Designing a minibinder against a DUF3293 domain-containing protein

The target is a DUF3293 domain-containing protein from Bowmanella yangjiangensis.

Target sequence: MCINSKPFGIKELWTAYQQTVFLLDAPPALASQACILTACNPLGQIQTASQNKLRQQQLADCLMQQNIRFSPLSGASPDLSHQEASYLIVCDKPKGIELAEQFAQNALYWLDGDDLWLLPVLLAGVQSVYLGSFTKRCRINNE

Starting binder, 68 residues: QSEERRASVLYRNVIAWSGFEGWLAANGLEDVDEEEYERALESFLEFLREESDQPELADVFEEWLESQ

Predicted complex (target, then binder):
């Protein structure tokens, strides 16, 4: 009947998330605890540019209302050809997970100092992964 | 360098195909025949190029279509 086999599953998606690098305008100021989160493309469902702009504004508004420090950065493919607007958010882990759930995100990048972790949030069937040094995954724009 | 390119290709392919799967579900097009599936893919390509903030993902599907 249908030839639309799924070439990739949850395991491949999780592998892809582990390849992410981070694009910033300036070297990051490391907090003791932080996360990296986007509001774009909830559940990995690609939205319009206008919808993602609104969702990013909603996340930013939420952070400002809670007096939470944050700054912009992008998650990207290693060659930077695919990029997704995100925020570096200074918060504890329960708060990061709560925000990720609120904005229907599959996963969350967690920072314990410079130690980077990939945490599942709404994506089932996968386990947390240590990704090494955050600063080694940073790329500085205009450089 | 070539490792980064291979990882990036895989990254984009997985994101693109996962995104198409979600788009099909959102449009009620999960159980369609070959002709409908191809038309859906062409519609998704148009969506990626014209409405999304990730038009580069359309290249994944153009390359796949050329390989068929």
């Amino acid at each position: 009947m249908c030839i639309n086999s799924k070439p990739f599953g949850i395991k491949e998606l999780w592998t892809a998330y582990q390849q992410t690098v981070f694009l910033l305008d300036a070297p990051p100021a490391l907090a003791s605890q932080a996360c990296i989160l986007t509001a774009c493309n909830p559940l990995g469902q690609i939205q319009t540019a206008s919808q993602n702009k609104l969702r990013q504004q909603q996340l930013a508004d939420c952070l400002m209302q809670q007096n939470i420090r944050f700054s912009p950065l992008s998650g990207a493919s290693p060659d930077l050809s695919h990029q997704e607007a995100s925020y570096l958010i200074v918060c504890d882990k329960p708060k990061g997970i709560e925000l990720a759930e609120q904005f229907a995100q599959n996963a969350l990048y967690w920072l314990d100092g410079d130690d980077l972790w990939l945490l599942p949030v709404l994506l089932a069937g996968v386990q947390s992964v240590y990704l090494g040094s955050f600063t080694k995954r940073c790329r500085i724009n205009n450089e | 360098q070539s490792e980064e390119r291979r990882a990036s290709v895989l990254y984009r392919n997985v994101i693109a195909w996962s995104g198409f799967e979600g788009w099909l579900a959102a449009n009620g097009l999960e159980d369609v025949d070959e002709e409908e599936y191809e038309r859906a893919l062409e519609s998704f390509l148009e969506f990626l190029r014209e409405e999304s903030d990730q038009p580069e993902l359309a290249d994944v599907f153009e390359e796949w279509l050329e390989s068929q």

Everything said here about structure and binding is what a structure prediction model expects, not something measured, and real binding may differ.

1. The first variant combines Y11L, N13S and D53P on the starting design. In helix 1, Y11 packs among the target's A16, Q19, T20, S77 and H82 and hydrogen-bonds to T20, while N13 sits on F8. D53, in the loop after helix 2, packs on A49 and hydrogen-bonds to N52. With these swaps, the modelled variant is seemingly a much weaker binder, so the starting design stays the best so far. L11 keeps most of the packing but loses T20, S13 still meets F8, and P53 rests on T48 and A49 without the bond to N52. Leucine has no hydroxyl to replace tyrosine's hydrogen bond, which probably contributes.

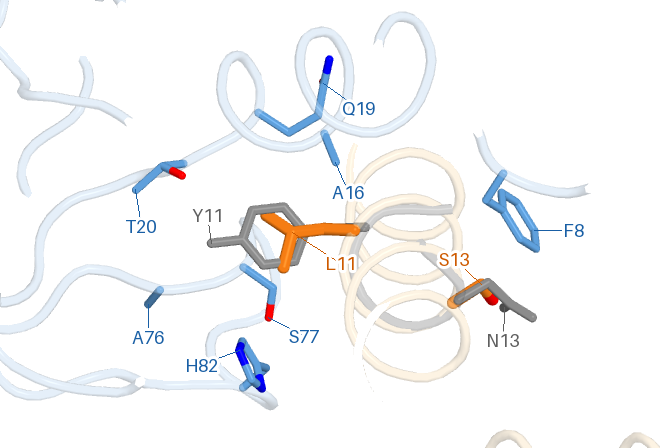
Y11L and N13S in close-up, with the old side chains gray, the new ones orange and the target's residues, including F8, Q19, T20 and H82, blue. Here and below, any dashes link polar atoms that lie close in one sampled model; a bond that most other predictions lack is treated as absent in the text.

2. The next variant carries A7V, F47M and E56L. A7 lies against the target's Q19 in helix 1, F47 covers I46, Q47 and T48 from helix 2, and E56 hydrogen-bonds to H82 from the start of helix 3. Per the model, binding moves sharply downward relative to the best design so far, which is kept. The model no longer places the binder with confidence, so the new contacts can't be read and the loss can't be pinned on any one swap.

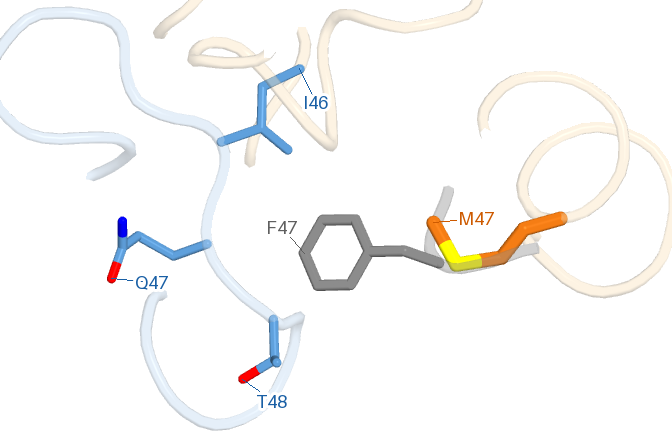
F47M in close-up, the variant laid onto the earlier design's pose, near the target's I46, Q47 and T48.

3. Here R12Y and V14I go in together, both in helix 1. R12 forms a salt bridge with the target's D79, hydrogen-bonds to S81 and packs on H82; V14 nestles among F8, E12, L13 and A16. The variant's predicted binding is weaker than that of the best design so far, which remains in place. Y12 still reaches S81 and H82, and I14 keeps all of V14's neighbors, but Y11 loses its packing on T20. One likely factor is that tyrosine brings no positive charge to set against D79.

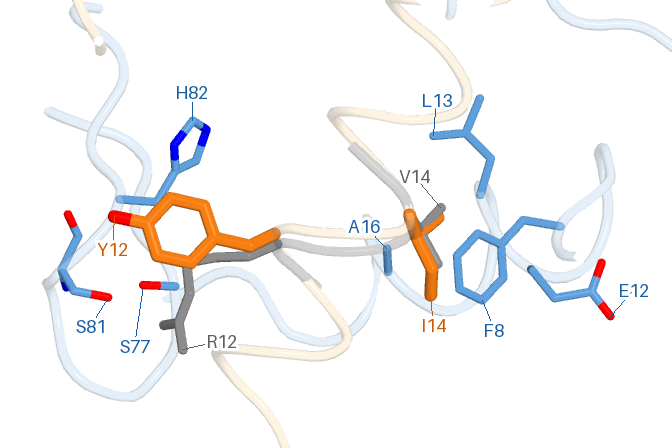
V14I and R12Y in close-up, with target residues including F8, L13, S81 and H82.

4. This variant has E21S and F44M. E21, near the end of helix 1, packs on the target's K6 and forms a salt bridge with it; F44, in helix 2, only grazes I46. When the pair is modelled, the complex is strongly destabilized, and the best design so far is unchanged. S21 hardly reaches K6, and M44 has no lasting contact. Serine is short and uncharged, so the lost pairing with K6 may well matter, though F44M could share the blame.

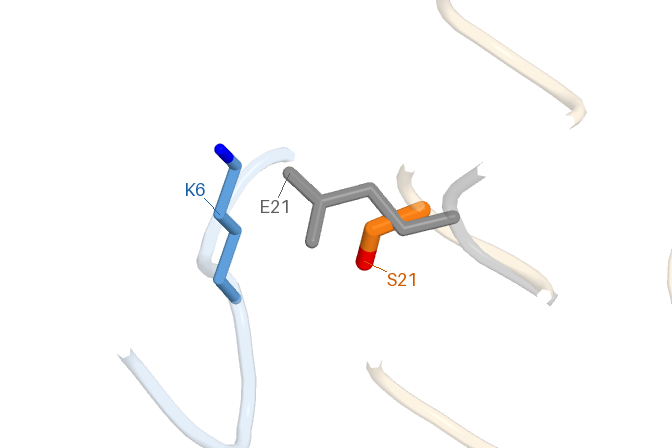
E21S in close-up, beside the target's K6.

5. Three acidic swaps come next: S8D, E21D and E51D. S8 hydrogen-bonds to D79 of the target through both its side chain and D79's backbone, E21 pairs with K6, and E51 makes a backbone-to-backbone hydrogen bond with A49. The variant is seemingly a far weaker binder in the model, and the best design so far stands. D21 and D51 keep their predecessors' contacts. D8, however, places a negative charge close to D79, and that repulsion is the likeliest problem.

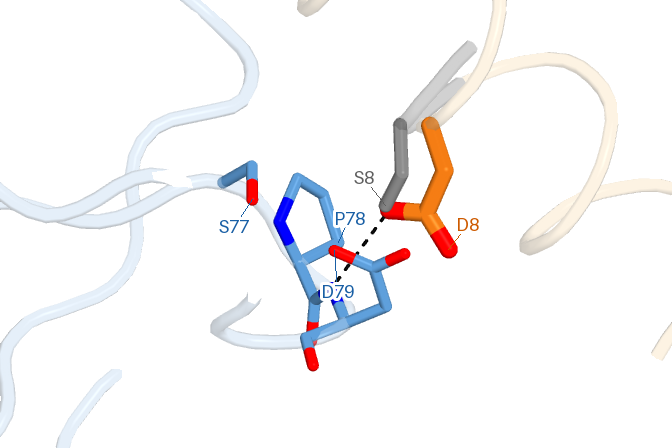
S8D in close-up, with the target's S77, P78 and D79.

6. S52A and Q54Y are paired in this variant. S52, late in helix 2, lies loosely over the target's I46 to A49 stretch, and Q54, in the following loop, packs on H82 and hydrogen-bonds to it. Per the model, binding moves upward, and both swaps are carried forward in a new best design so far. A52 sits much as S52 did. Y54 still packs on H82, adds I46 and hydrogen-bonds to N41, while D53 loses A49 and N52. Tyrosine's larger aromatic face and its hydroxyl probably help, although S52A was not tested apart from it.

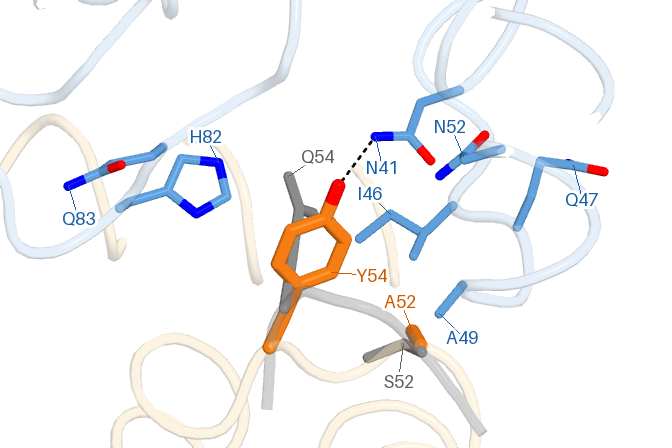
Q54Y and S52A in close-up, with target residues including N41, I46, A49 and H82.

7. Now Y37T and L48M are made in helix 2. Y37 has no lasting contact with the target, and L48 packs on I46. The predicted binding of this variant is weaker than that of the best design so far, which is retained. T37 touches the target's I3 and F44 picks up I46, but M48 lets go of I46, and E56 loses H82. Methionine's more flexible chain may settle less well on I46 than leucine does.

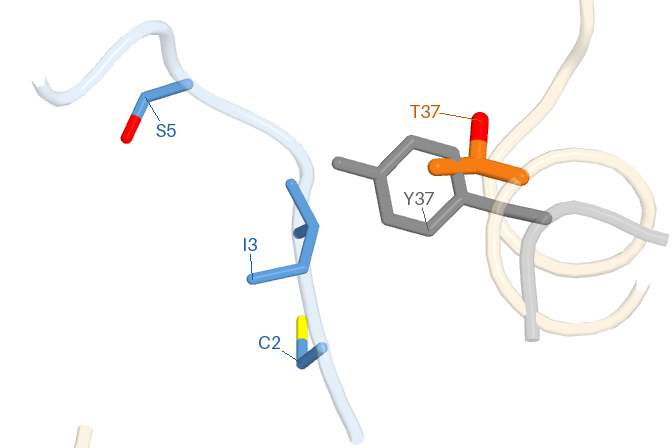
Y37T in close-up, with the target's C2, I3 and S5.

8. This variant joins R12K, V14A and E56S. R12 bridges to D79 and hydrogen-bonds to S81, V14 packs on F8, E12, L13 and A16, and E56 packs on S81 and H82, with a hydrogen bond to H82. In the model, the complex is essentially unaffected, so the best design so far is not replaced. K12 keeps S81 but not the salt bridge, A14 retains only E12, and S56 moves its hydrogen bond to S81. Lysine still offers a positive charge near D79, which may soften the loss.

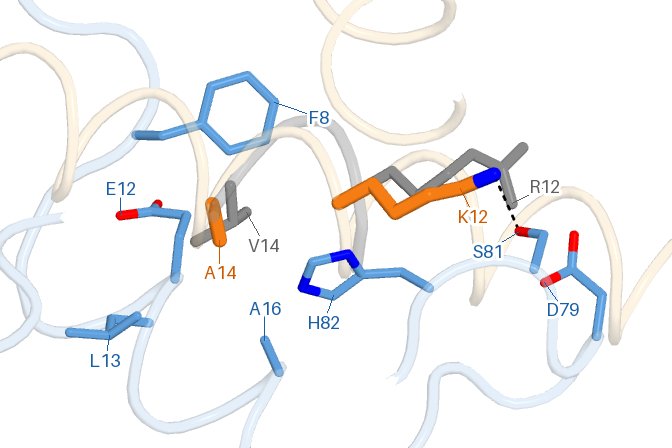
V14A and R12K in close-up, with target residues including F8, L13, D79 and H82.

9. A52V and E56M are the swaps here. A52 lightly skirts I46 to A49 of the target, while E56 packs on S81 and H82 and hydrogen-bonds to H82. The modelled variant is seemingly a much weaker binder, leaving the best design so far as it was. V52 packs on I46, M56 merely brushes S81, and the whole pose shifts, with L57 leaving H82. Methionine cannot make glutamate's hydrogen bond to H82, a plausible part of the cost.

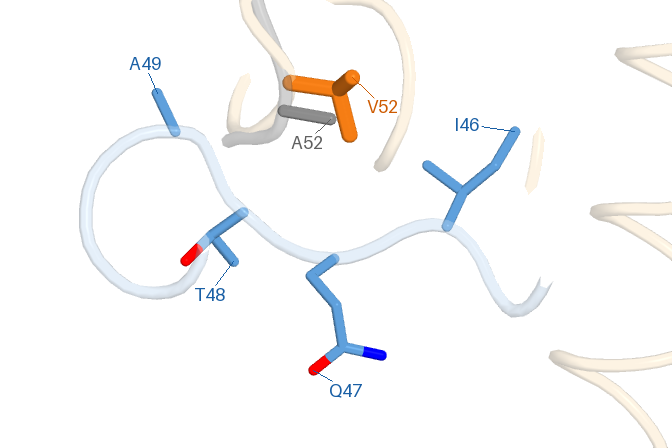
A52V in close-up, with the target's I46, Q47, T48 and A49.

10. Helix 1 takes E4Y, S8R and L10Q. E4 packs on the target's P78, S8 hydrogen-bonds to D79, and L10 lies near T15. Per the model, binding drops steeply against the best design so far, which is kept. None of the three new side chains holds a steady contact with the target, and R12 loses S81 while E56 loses H82. Tyrosine and arginine are far bulkier than what they replace at positions 4 and 8, so crowding may have pushed this end of the helix away.

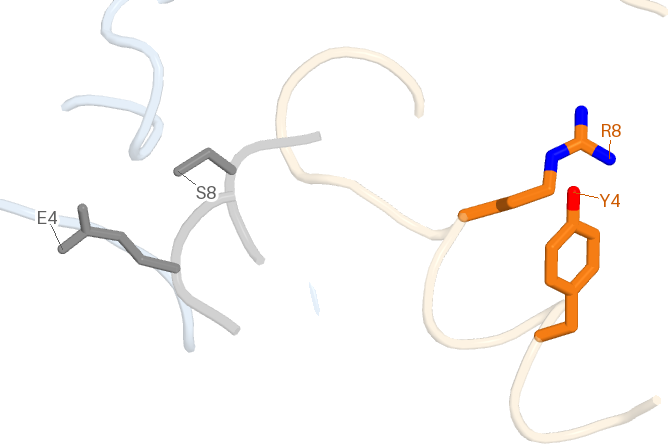
S8R and E4Y in close-up, the old binder laid onto the new pose, with no target residue near enough to be drawn.

11. S18D and E51M make up this variant. S18 brushes the target's L13 from helix 1, and E51 shares its backbone hydrogen bond with A49. Its predicted binding is far weaker than that of the best design so far, which stays. The pose is too uncertain for the new contacts to be trusted. A charged aspartate beside greasy L13 is a poor chemical match, which may contribute, but E51M can't be ruled out.

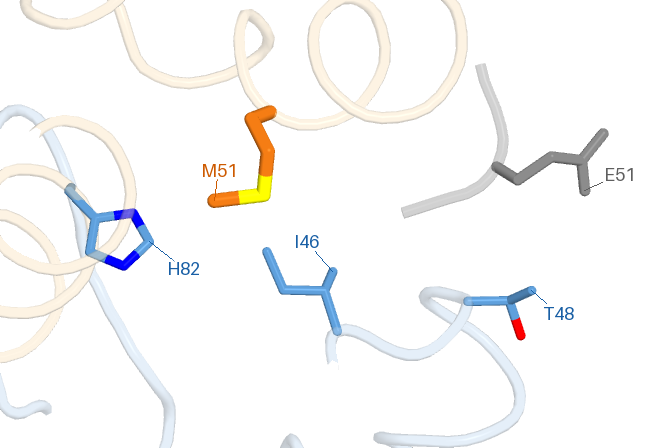
E51M in close-up, the variant laid onto the earlier design's pose, near the target's I46, T48 and H82.

12. E34L, Y54F and L57M are tried together. E34 has no steady contact, Y54 packs on I46 and H82 and hydrogen-bonds to N41, and L57 packs on H82. The modelled complex is strongly destabilized, and the best design so far holds. F54 and M57 keep the packing and L34 grazes I3, but the bond to N41 is gone, as are Y11's hydrogen bond to T20 and E56's to H82. Phenylalanine lacks the hydroxyl that reached N41, a likely part of the loss.

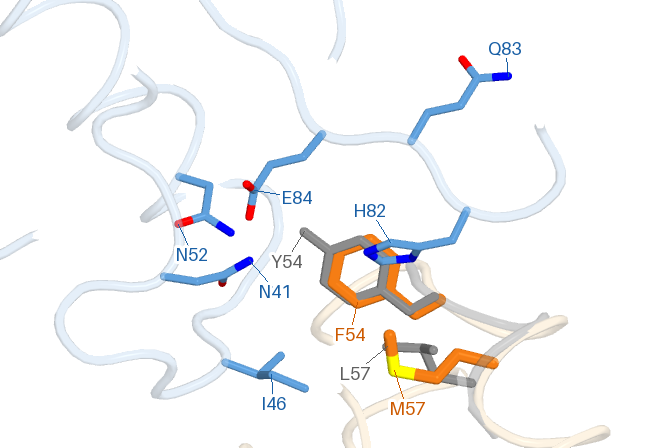
Y54F and L57M in close-up, with target residues including N41, I46 and H82.

13. This variant brings V14A, S18Y and G19A to helix 1. V14 packs on F8, E12, L13 and A16, S18 only brushes L13, and G19 lies close to G44 and I46. It is seemingly a stronger binder in the model, and all three swaps enter a new best design so far. A14 keeps just E12, but Y18 packs on L13 and G44, A19 packs on I46, and Y11 adds P78. A large aromatic ring suits greasy L13, which probably helps, though the swaps were not separated.

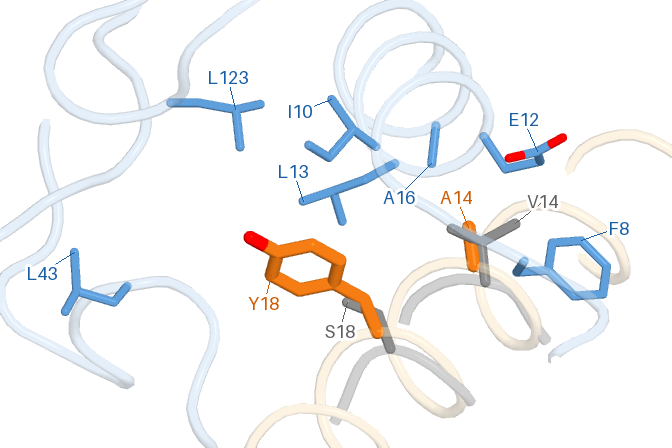
V14A and S18Y in close-up, with target residues including F8, E12, L13 and L43.

14. A7R, A19V and E30H follow. A7 lies lightly by Q19 and P78, A19 packs on I46, and E30, in a loop, touches nothing steadily. Per the model, binding moves far downward, and the best design so far is unaltered. Yet R7 hydrogen-bonds to Q19 and packs on P78, V19 stays on I46, and H30 remains free of contact. These contacts don't explain the drop.

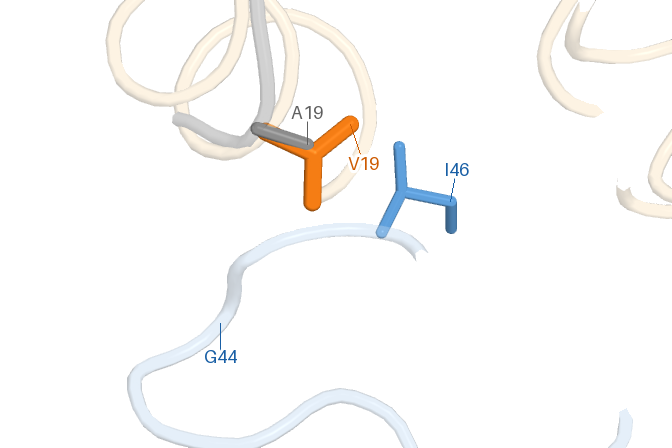
A19V in close-up, with the target's G44 and I46.

15. The swaps here are E4T, A7G and A14I. E4 packs on P78, A7 skims Q19 and P78, and A14 packs on E12. The variant's predicted binding is weaker than that of the best design so far, which is kept. T4 still meets P78, G7 has no steady contact, and I14 regains F8, L13 and A16. Y11, however, loses T20, A76 and H82. Isoleucine's extra bulk may disturb the way the helix sits, though A7G may also play a part.

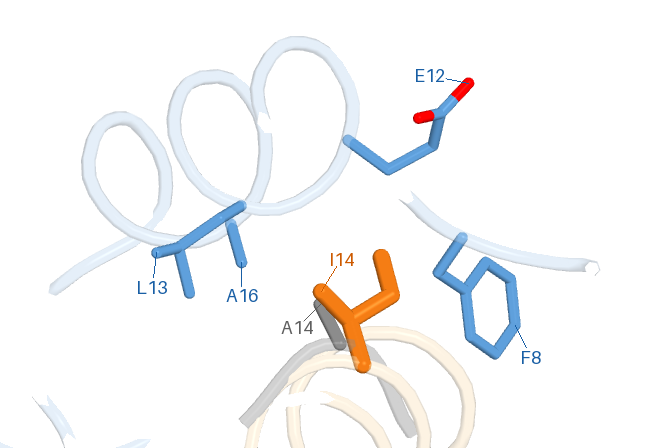
A14I in close-up, with the target's F8, E12, L13 and A16.

16. I15V, A26K and L57I are combined next. I15 packs on Y17 and H82, A26 faces away from any steady contact, and L57 packs on H82. When modelled, the complex is destabilized, and the best design so far remains. V15 loses Y17 and barely meets H82, K26 is still without a partner, and I57 holds H82. Valine is shorter than isoleucine, so its reduced reach is a reasonable suspect.

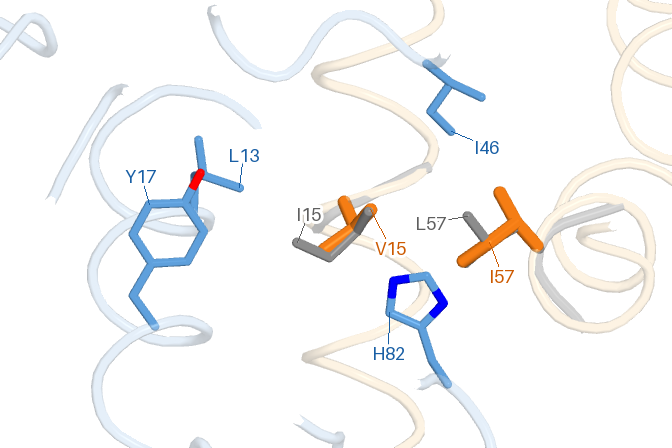
I15V and L57I in close-up, with the target's L13, Y17, I46 and H82.

17. The last variant holds Y11W, E51N and E56Q. Y11 packs on A16, Q19, T20, A76, S77, P78 and H82 and hydrogen-bonds to T20; E51 shares a backbone hydrogen bond with A49; E56 packs on S81 and H82 and hydrogen-bonds to H82. In the model, this is seemingly a far weaker binder, and the best design so far stays. W11 bonds to the backbone of A16 but loses Q19, T20 and A76, N51 trades its backbone bond for packing on T48, and Q56 keeps only S81. Tryptophan, larger and without a hydroxyl, probably fits this pocket less well.

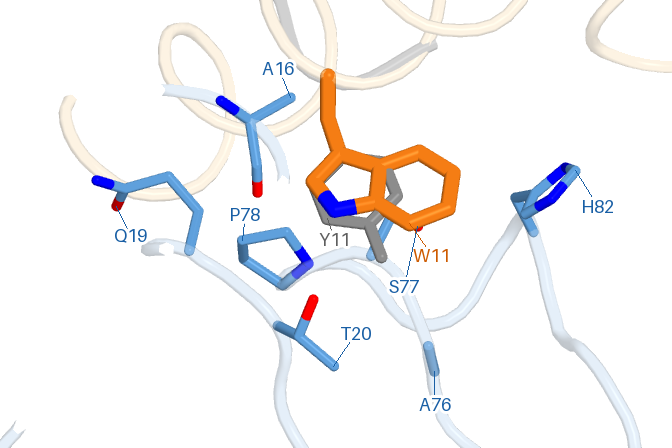
Y11W in close-up, with target residues including A16, Q19, T20 and H82.

The overall best is the variant from paragraph 13, which carries S52A, Q54Y, V14A, S18Y and G19A and is predicted to bind far more strongly than the starting design.

Final design: QSEERRASVLYRNAIAWYAFEGWLAANGLEDVDEEEYERALESFLEFLREEADYPELADVFEEWLESQ

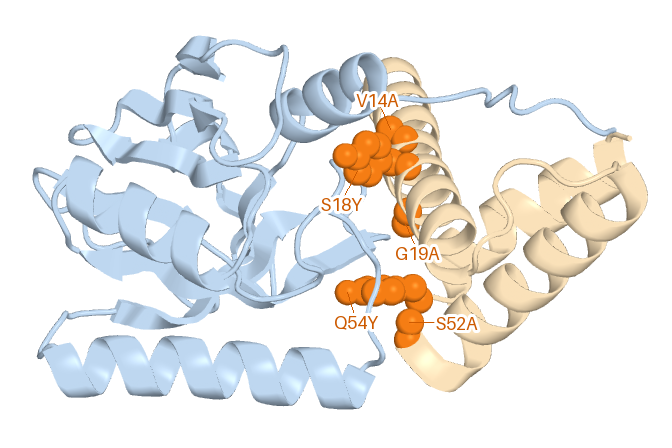
The whole final complex, with the target pale blue, the binder pale orange and the side chains that differ from the start shown as orange spheres.

What the predictions favor is a helix 1 that carries most of the interface. Position 11 wants tyrosine, which packs widely and hydrogen-bonds to T20; leucine and tryptophan both came with large losses, always in company. Position 8 wants something small and polar beside D79, not another acid or a bulky arginine. Position 12 is best kept positive, and position 21 acidic, opposite K6. Position 14 appears to tolerate alanine, while both variants with isoleucine there did worse. Position 18 favors a broad aromatic against L13 rather than a negative charge.

Around I46 and H82, the model favors tyrosine at 54, with both its ring and its hydroxyl in use, leucine at 48 and glutamate at 56. Things to avoid are acids near D79, extra bulk where helix 1 lies close to the target, and the loss of hydrogen bonds to T20, N41 or H82. Most swaps were tested in groups, so these lessons are leanings, and a new contact alone did not guarantee better predicted binding.